The starting design is an antibody Fv, a VH domain paired with a VL domain, modelled against a bacterial DUF86 domain-containing protein. It spans several of the target's helices and holds the end of the target chain between its two domains.

Target: MNIKLVGSYYTKIVKSLKYLNYTYQRVLQLPVDPTQMSDPEKEVWDGFVTRFARSSDLFLSKFVKAYVRADDPAFDGSFRDHLNRAEKLRLIDSVDPWLEIRELRNVLVHEYSDSDLKNIFEKMIRYTPMVLDLEKRLAHASQGF

Starting design: VH: QVQLVQSGAEVKKPGASVKVSCKASGYTFTNSSASWVRQAPGQGLEWMGVIFPSGSTHYAQKLQGRVTMTTDTSTSTAYMELRSLRSDDTAVYYCARKDDSDMLVWGQGTTVTVSS VL: DIQMTQSPSSLSASVGDRVTITCRASEDIYKALSWYQQKPGKAPKLLIYAADSLQTGVPSRFSGSGSGTDFTLTISSLQPEDFATYYCQQGVYGATFGQGTKLEIK

The two are predicted to dock like this:
């Protein structure tokens, strides 16, 4: 496993977090209920949802895998096994919030009722601070110590 | 409180090897990496490498083939061995680890002198 | 490998002065940059991580800034205990230190 891969994903994640934070600040000023959104407001929400999914995927699918394999190159397991290992290595505080964040990205590939979308959007708003916090948390993990 | 206590000073001849120990107390050794950094007299800090809890290691490119880092979890001790010593390996060798609060803790340093 | 270049190599300043030390990375490291203080005969001490985040217990006169390739450590009002050598360190794995900046008090 290329140990520099952890650092490479860190720089990609933090660039993605900049875009996520920009759209996050905008959606905080908008309705969360799709039935109350104008077309321009829906476009802003689409941008936020896309940036949320991109940032969380870079972390969950790339960084976590690289980090766990930097510790144990032979590590093989499920997505949950990778998160359990990341928790033991103190990369994350708890597995369950990150499993839920992973599930929220399903909004990009499935059709949902307006009621279900409202709930998904509310959860994304609630979880975004934890995703944005990765900038500082992963800087510690990438120090080579 | 976490403390890292390193082995004492060493004087070696060129071509020999040195093994420096770093014992942790008040800390669960199996859950954090141990890193080694050295500093030649009057010079800056040089990162040597890291050993992860699983025993996996990553070394600075210039030291590949000459350095071995190990751990003994039963004694909470990390070791760094440098082989085929040269005079430019004369330095203070530090170990460093993160404690339970992610605070970086350093050992006191071990002076290794390589002279003929 | 990522090379880290500090400037200046040494400087002299008086108590109360504002001091600025710079660090340049050979590649974009975004904010994966730490600053350390080292006093003679002592192990290094972490001051700043993630380019601009102050480590717990470090006085507020220390600050960091920058992203990408250019970074700055600032001491807003130099104190006698700040006499030391300062190092930047990149955090894109493979931990590389700058060559150091020796701060001497006039």
């Amino acid at each position: 496993m290329n140990i520099k891969l952890v650092g490479s994903y860190y720089t990609k994640i933090v660039k993605s977090l900049k875009y996520l934070n920009y759209t996050y600040q905008r959606v905080l000023q908008l309705p969360v209920d799709p039935t109350q959104m104008s077309d321009p407001e829906k476009e802003v929400w689409d941008g936020f949802v896309t940036r949320f999914a991109r940032s969380s995927d870079l972390f969950l699918s790339k960084f976590v895998k690289a980090y766990v394999r930097a510790d144990d190159p032979a590590f093989d397991g499920s997505f949950r096994d990778h998160l359990n290992r990341a928790e033991k290595l103190r990369l994350i505080d708890s597995v369950d919030p990150w499993l839920e964040i992973r599930e929220l990205r399903n909004v990009l590939v499935h059709e949902y009722s307006d009621s279900d979308l409202k709930n998904i959007f509310e959860k994304m708003i609630r979880y975004t601070p934890m995703v944005l916090d990765l900038e500082k948390r992963l800087a510690h993990a990438s120090q080579g110590f | 409180q976490v403390q890292l206590v390193q082995s004492g000073a060493e004087v070696k001849k060129p071509g020999a090897s040195v093994k420096v120990s770093c014992k942790a107390s008040g800390y669960t050794f199996t859950n954090s990496s141990a890193s080694w950094v050295r500093q030649a007299p009057g010079q800056g800090l040089e990162w040597m490498g890291v050993i992860f809890p699983s025993g996996s290691t990553h070394y600075a490119q210039k030291l590949q083939g000459r350095v071995t880092m190990t751990t003994d979890t039963s004694t909470s001790t990390a070791y760094m061995e440098l082989r085929s010593l040269r005079s430019d390996d004369t330095a203070v060798y530090y170990c460093a680890r993160k404690d339970d609060s992610d605070m970086l803790v350093w050992g006191q340093g071990t002076t290794v002198t390589v002279s003929s | 490998d990522i090379q880290m270049t500090q400037s200046p190599s040494s400087l002299s300043a008086s108590v109360g002065d504002r001091v600025t030390i710079t660090c340049r990375a050979s590649e974009d490291i975004y904010k994966a940059l730490s600053w350390y203080q080292q006093k003679p005969g002592k192990a290094p001490k972490l001051l700043i991580y993630a380019a601009d985040s102050l480590q717990t217990g470090v006085p507020s006169r220390f600050s960091g800034s920058g992203s990408g390739t250019d970074f700055t450590l600032t001491i807003s009002s130099l104190q006698p205990e700040d006499f030391a050598t300062y190092y930047c360190q990149q955090g894109v794995y493979g931990a590389t230190f700058g060559q150091g900046t020796k701060l001497e008090i006039k």

Numbering runs sequentially along each chain, and antibody residues carry the label VH or VL. The target's terminal F145 nestles among VH S35, V37, A96, K98, L104 and W106, while Q143 and G144 form hydrogen bonds with the antibody. The second VH loop lies over target A70, D71 and L89, and the VL loops cover the helix running from I3 to V14.

All structures and effects described here are computed predictions, judged at the binding interface, and none is measured. Each step modifies the incumbent, the best design so far, and is compared with it.

The first step is VH D100W + VL G91N. The aspartate grazes target R90, and the glycine sits lightly against S142 and Q143. Predicted affinity falls sharply, and the starting design stays. No reliable binding pose emerges, so there are no new contacts to read. Both replacements add bulk, and one also removes a negative charge near an arginine, but this step cannot separate them.

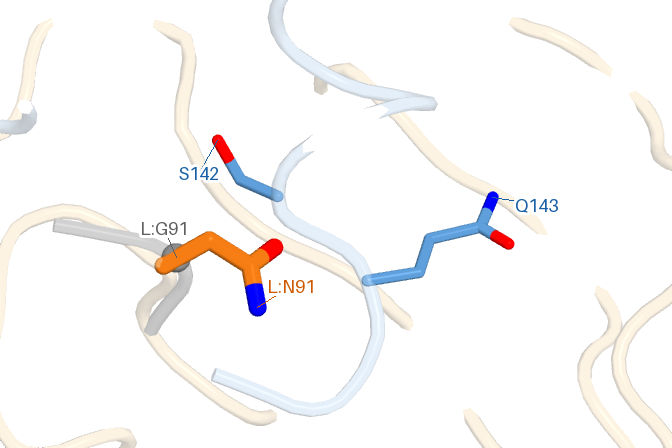
VL G91N near target S142 and Q143, with the old side chain gray, the new one orange and target residues blue. These views use one predicted model apiece and draw its polar contacts as dashes; some don't hold up in repeat predictions, and the text doesn't count them.

Next comes VH S56N + VL Q55E. The serine brushes target A70, D71 and P73, and the glutamine just reaches H140. Predicted affinity rises, and both replacements enter the incumbent. VH N56 hydrogen-bonds to the backbone of A70 and packs against P73, whereas VL E55 has no lasting contact. The longer reach of the asparagine is a plausible explanation, though neither change is tested alone.

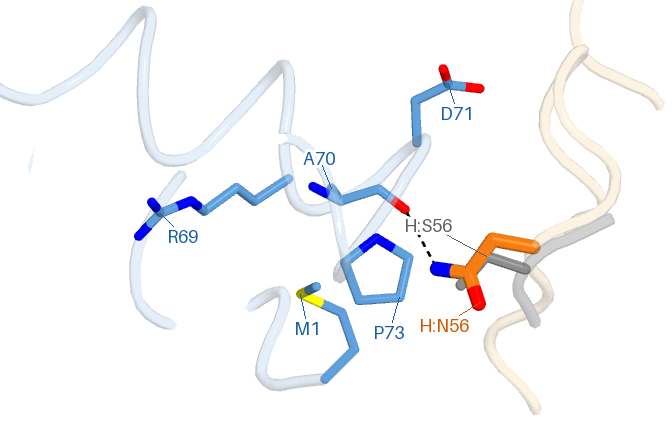
VH S56N among target R69, A70, D71 and P73.

VH P53G removes a proline that rests on target L89. The result is a fall in predicted affinity, so the proline stays. Glycine only grazes D71, and neighbouring VH S54 loses its hydrogen bonds to that residue. Proline probably serves twice here, supplying a nonpolar surface and holding the loop in shape.

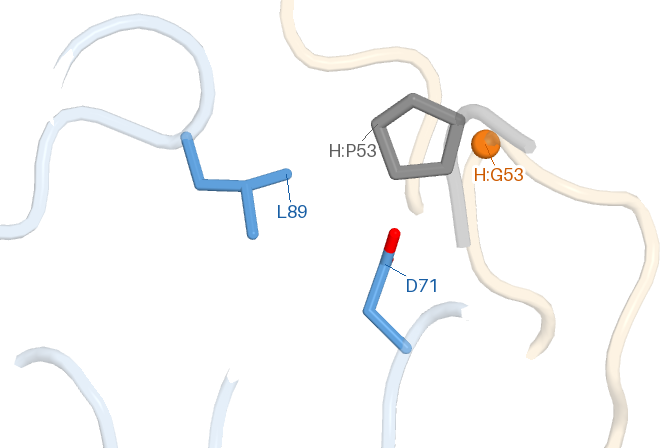
VH P53G with target D71 and L89.

In VH F52D + VL Y93L, the phenylalanine being replaced packs against target A70 and D71, while the tyrosine skims K4. Predicted affinity drops steeply and the pair is discarded. The model cannot place the complex with confidence. Trading an aromatic ring for a carboxylate beside acidic D71 could cost packing and add repulsion, although the leucine may contribute too.

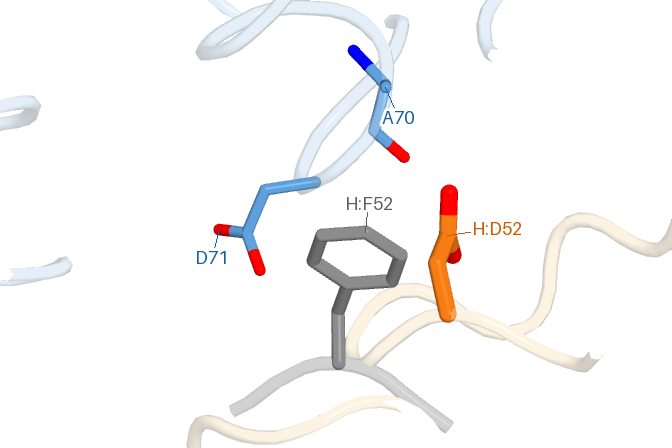
VH F52D beside target A70 and D71.

VL K31R + VL G91N changes a lysine in light contact with target Y10 and E135, along with the glycine near S142 and Q143. Predicted affinity holds level, and the incumbent remains. VL R31 forms a salt bridge with E135 and VL N91 packs on Q143, but VH P53 leaves L89 and the contacts around F145 rearrange. Gains and losses may cancel. Since the asparagine is tolerated here, VH D100W becomes the likelier cause of the first step's fall.

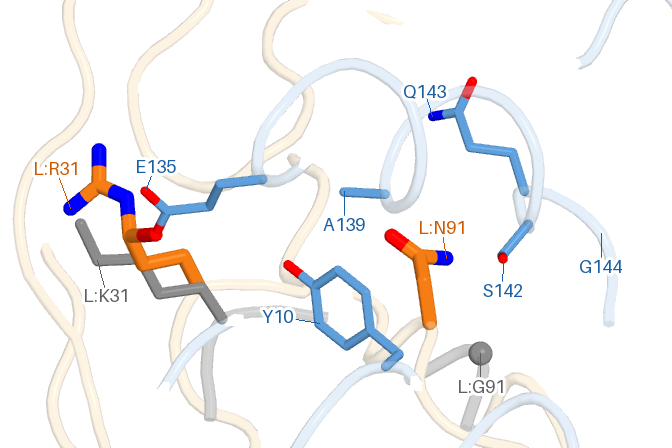
VL K31R and VL G91N with target Y10, E135, S142 and Q143.

The next step, VH L104Y + VL Y30F, replaces a leucine lying against target F145 and a tyrosine lying against T11 and V14. Predicted affinity is essentially unchanged, so neither is kept. VH Y104 packs on Q143 instead, and VL F30 covers T11 and K15. The contacts seem to be exchanged without net benefit, and the hydroxyl of VL Y30 appears dispensable.

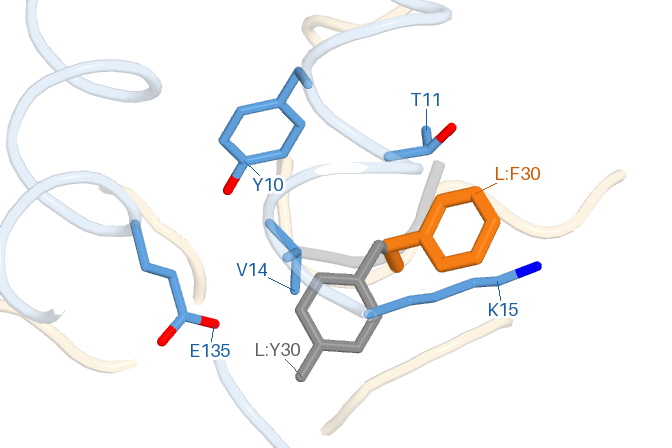
VL Y30F near target Y10, T11, V14 and K15.

VH S54A acts on a serine that packs against target D71 and shares hydrogen bonds with it. Predicted affinity rises, making this the incumbent. Alanine keeps the hydrogen bond from its own backbone to D71 and packs on both D71 and D72. Further away, VH H58 gains contact with N2, VL K31 with E135 and VL A50 with K136. A hydroxyl must shed water to bind, so its hydrogen bonds may earn little, and a methyl group may simply seat better.

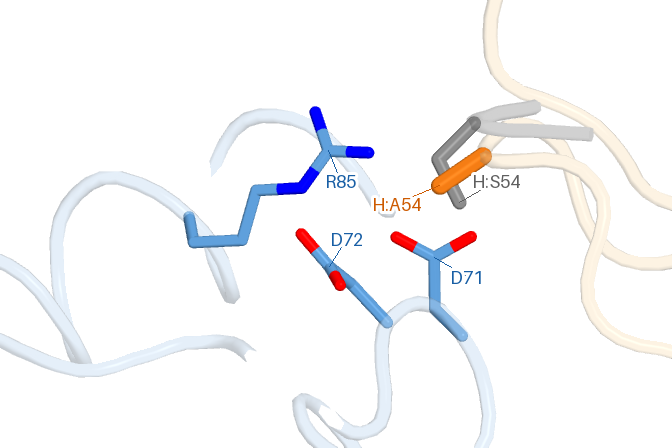
VH S54A with target D71, D72 and R85.

VL Y93L now appears alone, at a tyrosine that lightly touches target K4, G7, S8 and T11. Predicted affinity falls, and tyrosine is retained. Leucine packs on K4, but the VL contacts with E135 and K136 disappear. The broad ring may help position VL along the helix. This fall is milder than that of the earlier pair, suggesting that VH F52D added harm of its own.

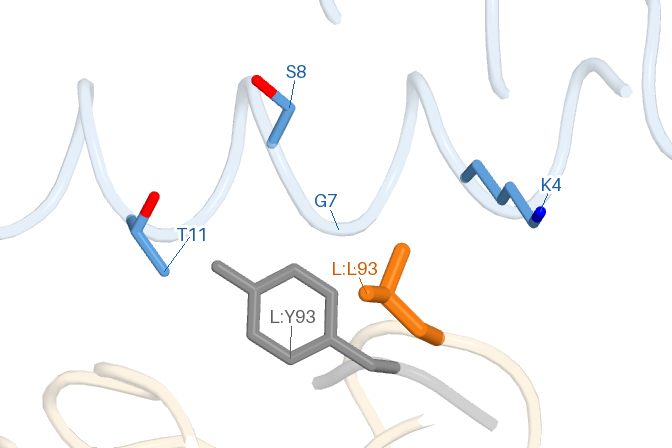
VL Y93L along target K4, G7, S8 and T11.

VH G55D + VL S34E replaces a glycine bordering target D71 and a serine hydrogen-bonded to Q143. A large fall in predicted affinity follows, leaving the incumbent in place. VH D55 finds no stable partner, VL E34 merely brushes A139, and VH N56 stops packing on D71. New salt bridges from VL D28 to K15 and VL K31 to E135 do not compensate. Acid near D71, or a longer charged side chain beside the enclosed tail, could each be responsible.

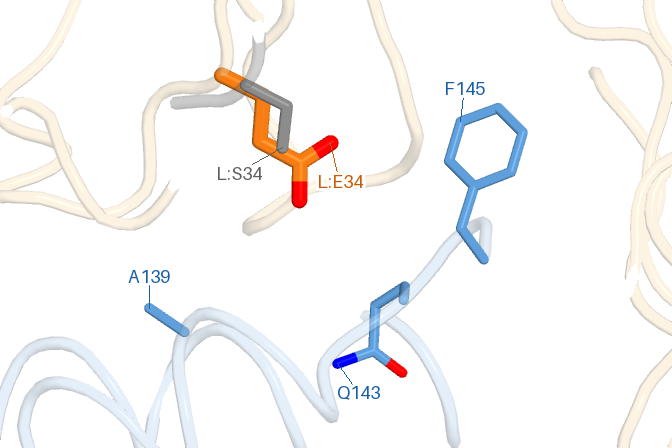
VL S34E near target A139, Q143 and F145.

With VH F52K + VH P53R, the changes fall on the ring against target A70 and D71 and the proline against L89. Predicted affinity falls heavily, and both are dropped. No dependable pose is found. Positive charge might seem a match for D71, but target R85 and K88 are also nearby, and the long, flexible side chains probably cannot reproduce the original nonpolar fit.

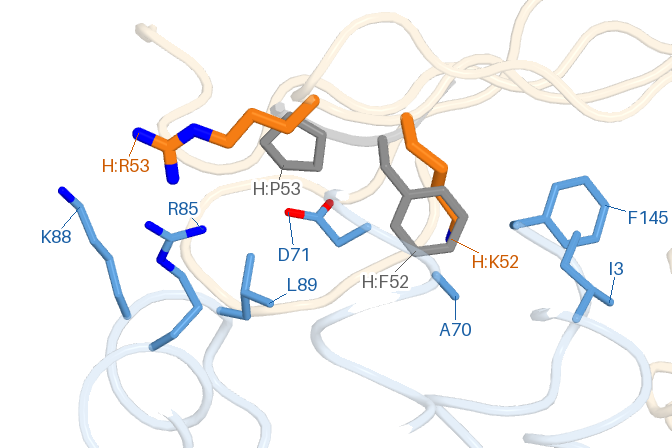
VH F52K and VH P53R near target A70, D71, R85, K88 and L89.

VH M103R + VL G94E alters a methionine with no persistent target contact and a glycine that grazes I3. Here predicted affinity rises, and the pair is carried forward. VH R103 still has no steady contact, and VL E94 only skims I3 and F145. The surroundings change more: VL A95 gains a backbone-to-backbone hydrogen bond with F145, which now packs on VH F52 and leaves VH S35, V37 and A96. VH K98 also packs on Q143. The benefit may come indirectly from reseating the tail, and it cannot be assigned to either replacement.

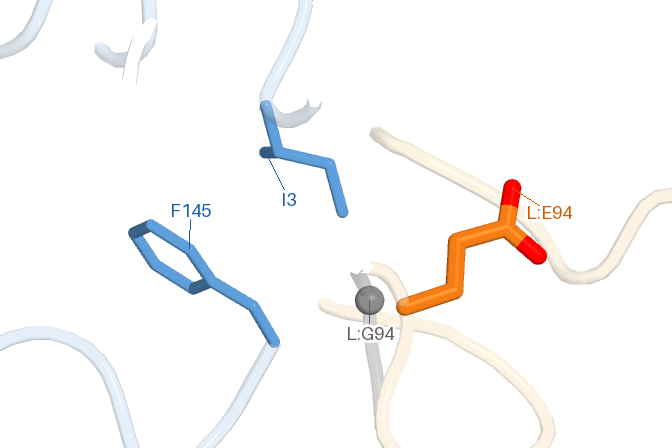
VL G94E near target I3 and F145.

In VH L104Y + VL V92F, the leucine by now only brushes target Q143, while the valine packs on G7 and Y10. Predicted affinity falls, so the incumbent stands. VL F92 extends its reach to V6, S142 and F145, and VH Y104 meets Q143 and G144. However, VH S35 loses its hydrogen bond to G144 and VH W47 loses its packing on F145. As VH L104Y was tolerated earlier, the likelier problem is the phenylalanine crowding the tail.

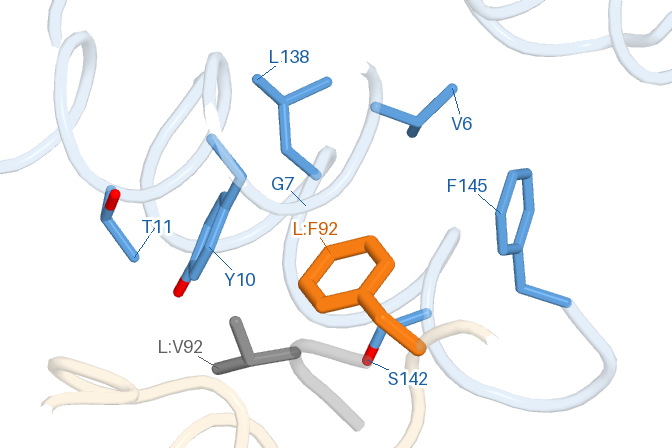
VL V92F among target V6, G7, Y10, S142 and F145.

VH K98L + VL I29L replaces a lysine that packs on target H140 and Q143 and hydrogen-bonds to the H140 backbone, plus an isoleucine that grazes Y10. Predicted affinity goes down, and neither is adopted. VH L98 still packs on H140 but cannot make the hydrogen bond, and VL L29 just touches T11. The whole pose shifts, with VL Y49 leaving H140. Losing the lysine's polar anchor is a reasonable explanation, though the VL change may also matter.

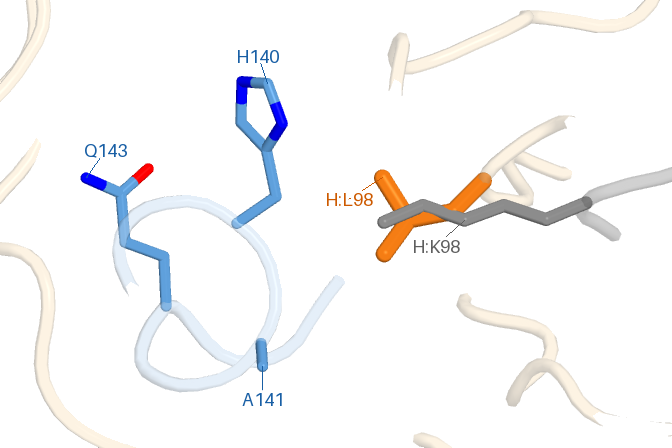
VH K98L beside target H140, A141 and Q143.

VH S33P + VH L104Y combines a serine lacking any steady contact with the leucine near target Q143. Predicted affinity barely moves, and the incumbent is kept. VH P33 packs on F145 and VH Y104 on Q143, while hydrogen bonds from VL S53 to K136 and VL Q89 to Q143 vanish. Extra packing apparently only offsets what is lost.

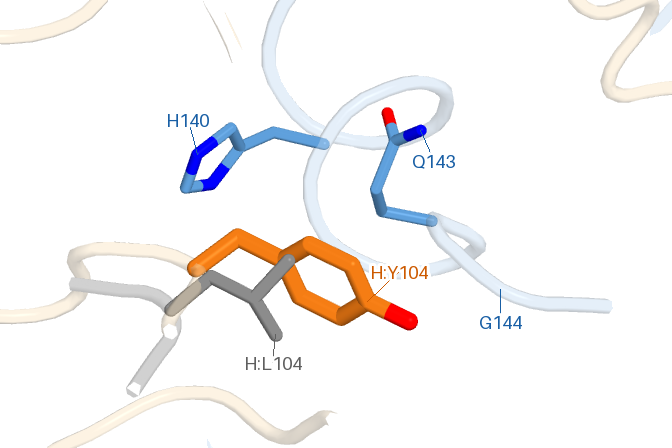
VH L104Y with target H140, Q143 and G144.

VH D100E + VL Y30Q changes an aspartate that now has a salt bridge and a backbone hydrogen bond with target R90, and a tyrosine spread over Y10, T11, V14 and K15. Predicted affinity stays about the same, so the pair is not retained. VH E100 keeps the backbone bond without the salt bridge. VL Q30 packs on V14 and hydrogen-bonds to K18, which may make up for some of the lost contacts.

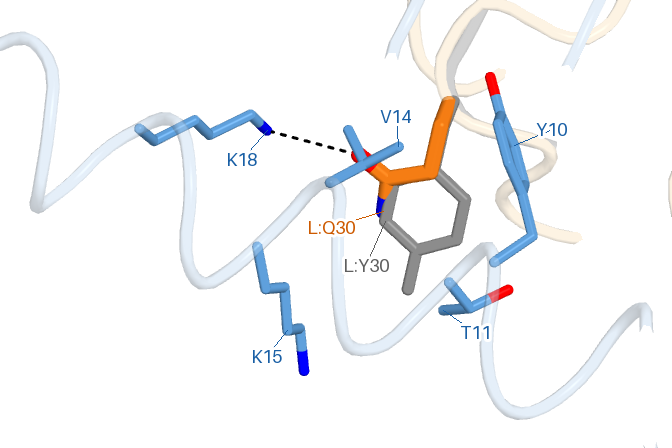
VL Y30Q with target Y10, T11, V14, K15 and K18.

The best design overall carries VH S54A + VH S56N + VH M103R + VL Q55E + VL G94E. Its predicted affinity is far above that of the start, and its interface is modelled with confidence.

Final design: VH: QVQLVQSGAEVKKPGASVKVSCKASGYTFTNSSASWVRQAPGQGLEWMGVIFPAGNTHYAQKLQGRVTMTTDTSTSTAYMELRSLRSDDTAVYYCARKDDSDRLVWGQGTTVTVSS VL: DIQMTQSPSSLSASVGDRVTITCRASEDIYKALSWYQQKPGKAPKLLIYAADSLETGVPSRFSGSGSGTDFTLTISSLQPEDFATYYCQQGVYEATFGQGTKLEIK

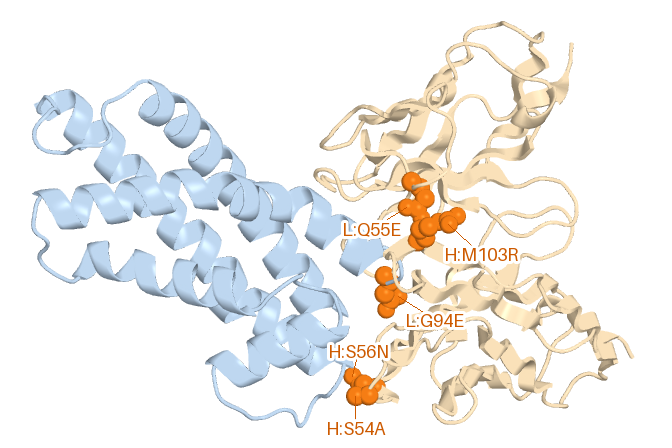
The whole final complex, with the target pale blue, the antibody pale orange and side chains that differ from the start as orange spheres.

The predictions favor a binder that secures the target's tail, H140 to F145, through backbone hydrogen bonds from VH S35, W47 and K98 and from VL Q89 and A95, with aromatic packing around F145. Over target A70 to P73 and L89, they favor a closely fitting VH loop: an aromatic ring at 52, proline at 53, alanine at 54 and probably asparagine at 56. Along the target's first helix, a compact VL V92 and an aromatic VL Y93 appear to suit, while VL position 30 is more forgiving. An acidic VH residue 100 fits beside target R90.

Designs score lower when they put charges at VH 52, 53 or 55 or at VL 34, remove the lysine at VH 98, or add bulk at VH 100 or VL 92, although each of these warnings rests on paired replacements. Added contacts and salt bridges offer little predicted benefit when they come at the expense of the hold on the tail or the D71 region.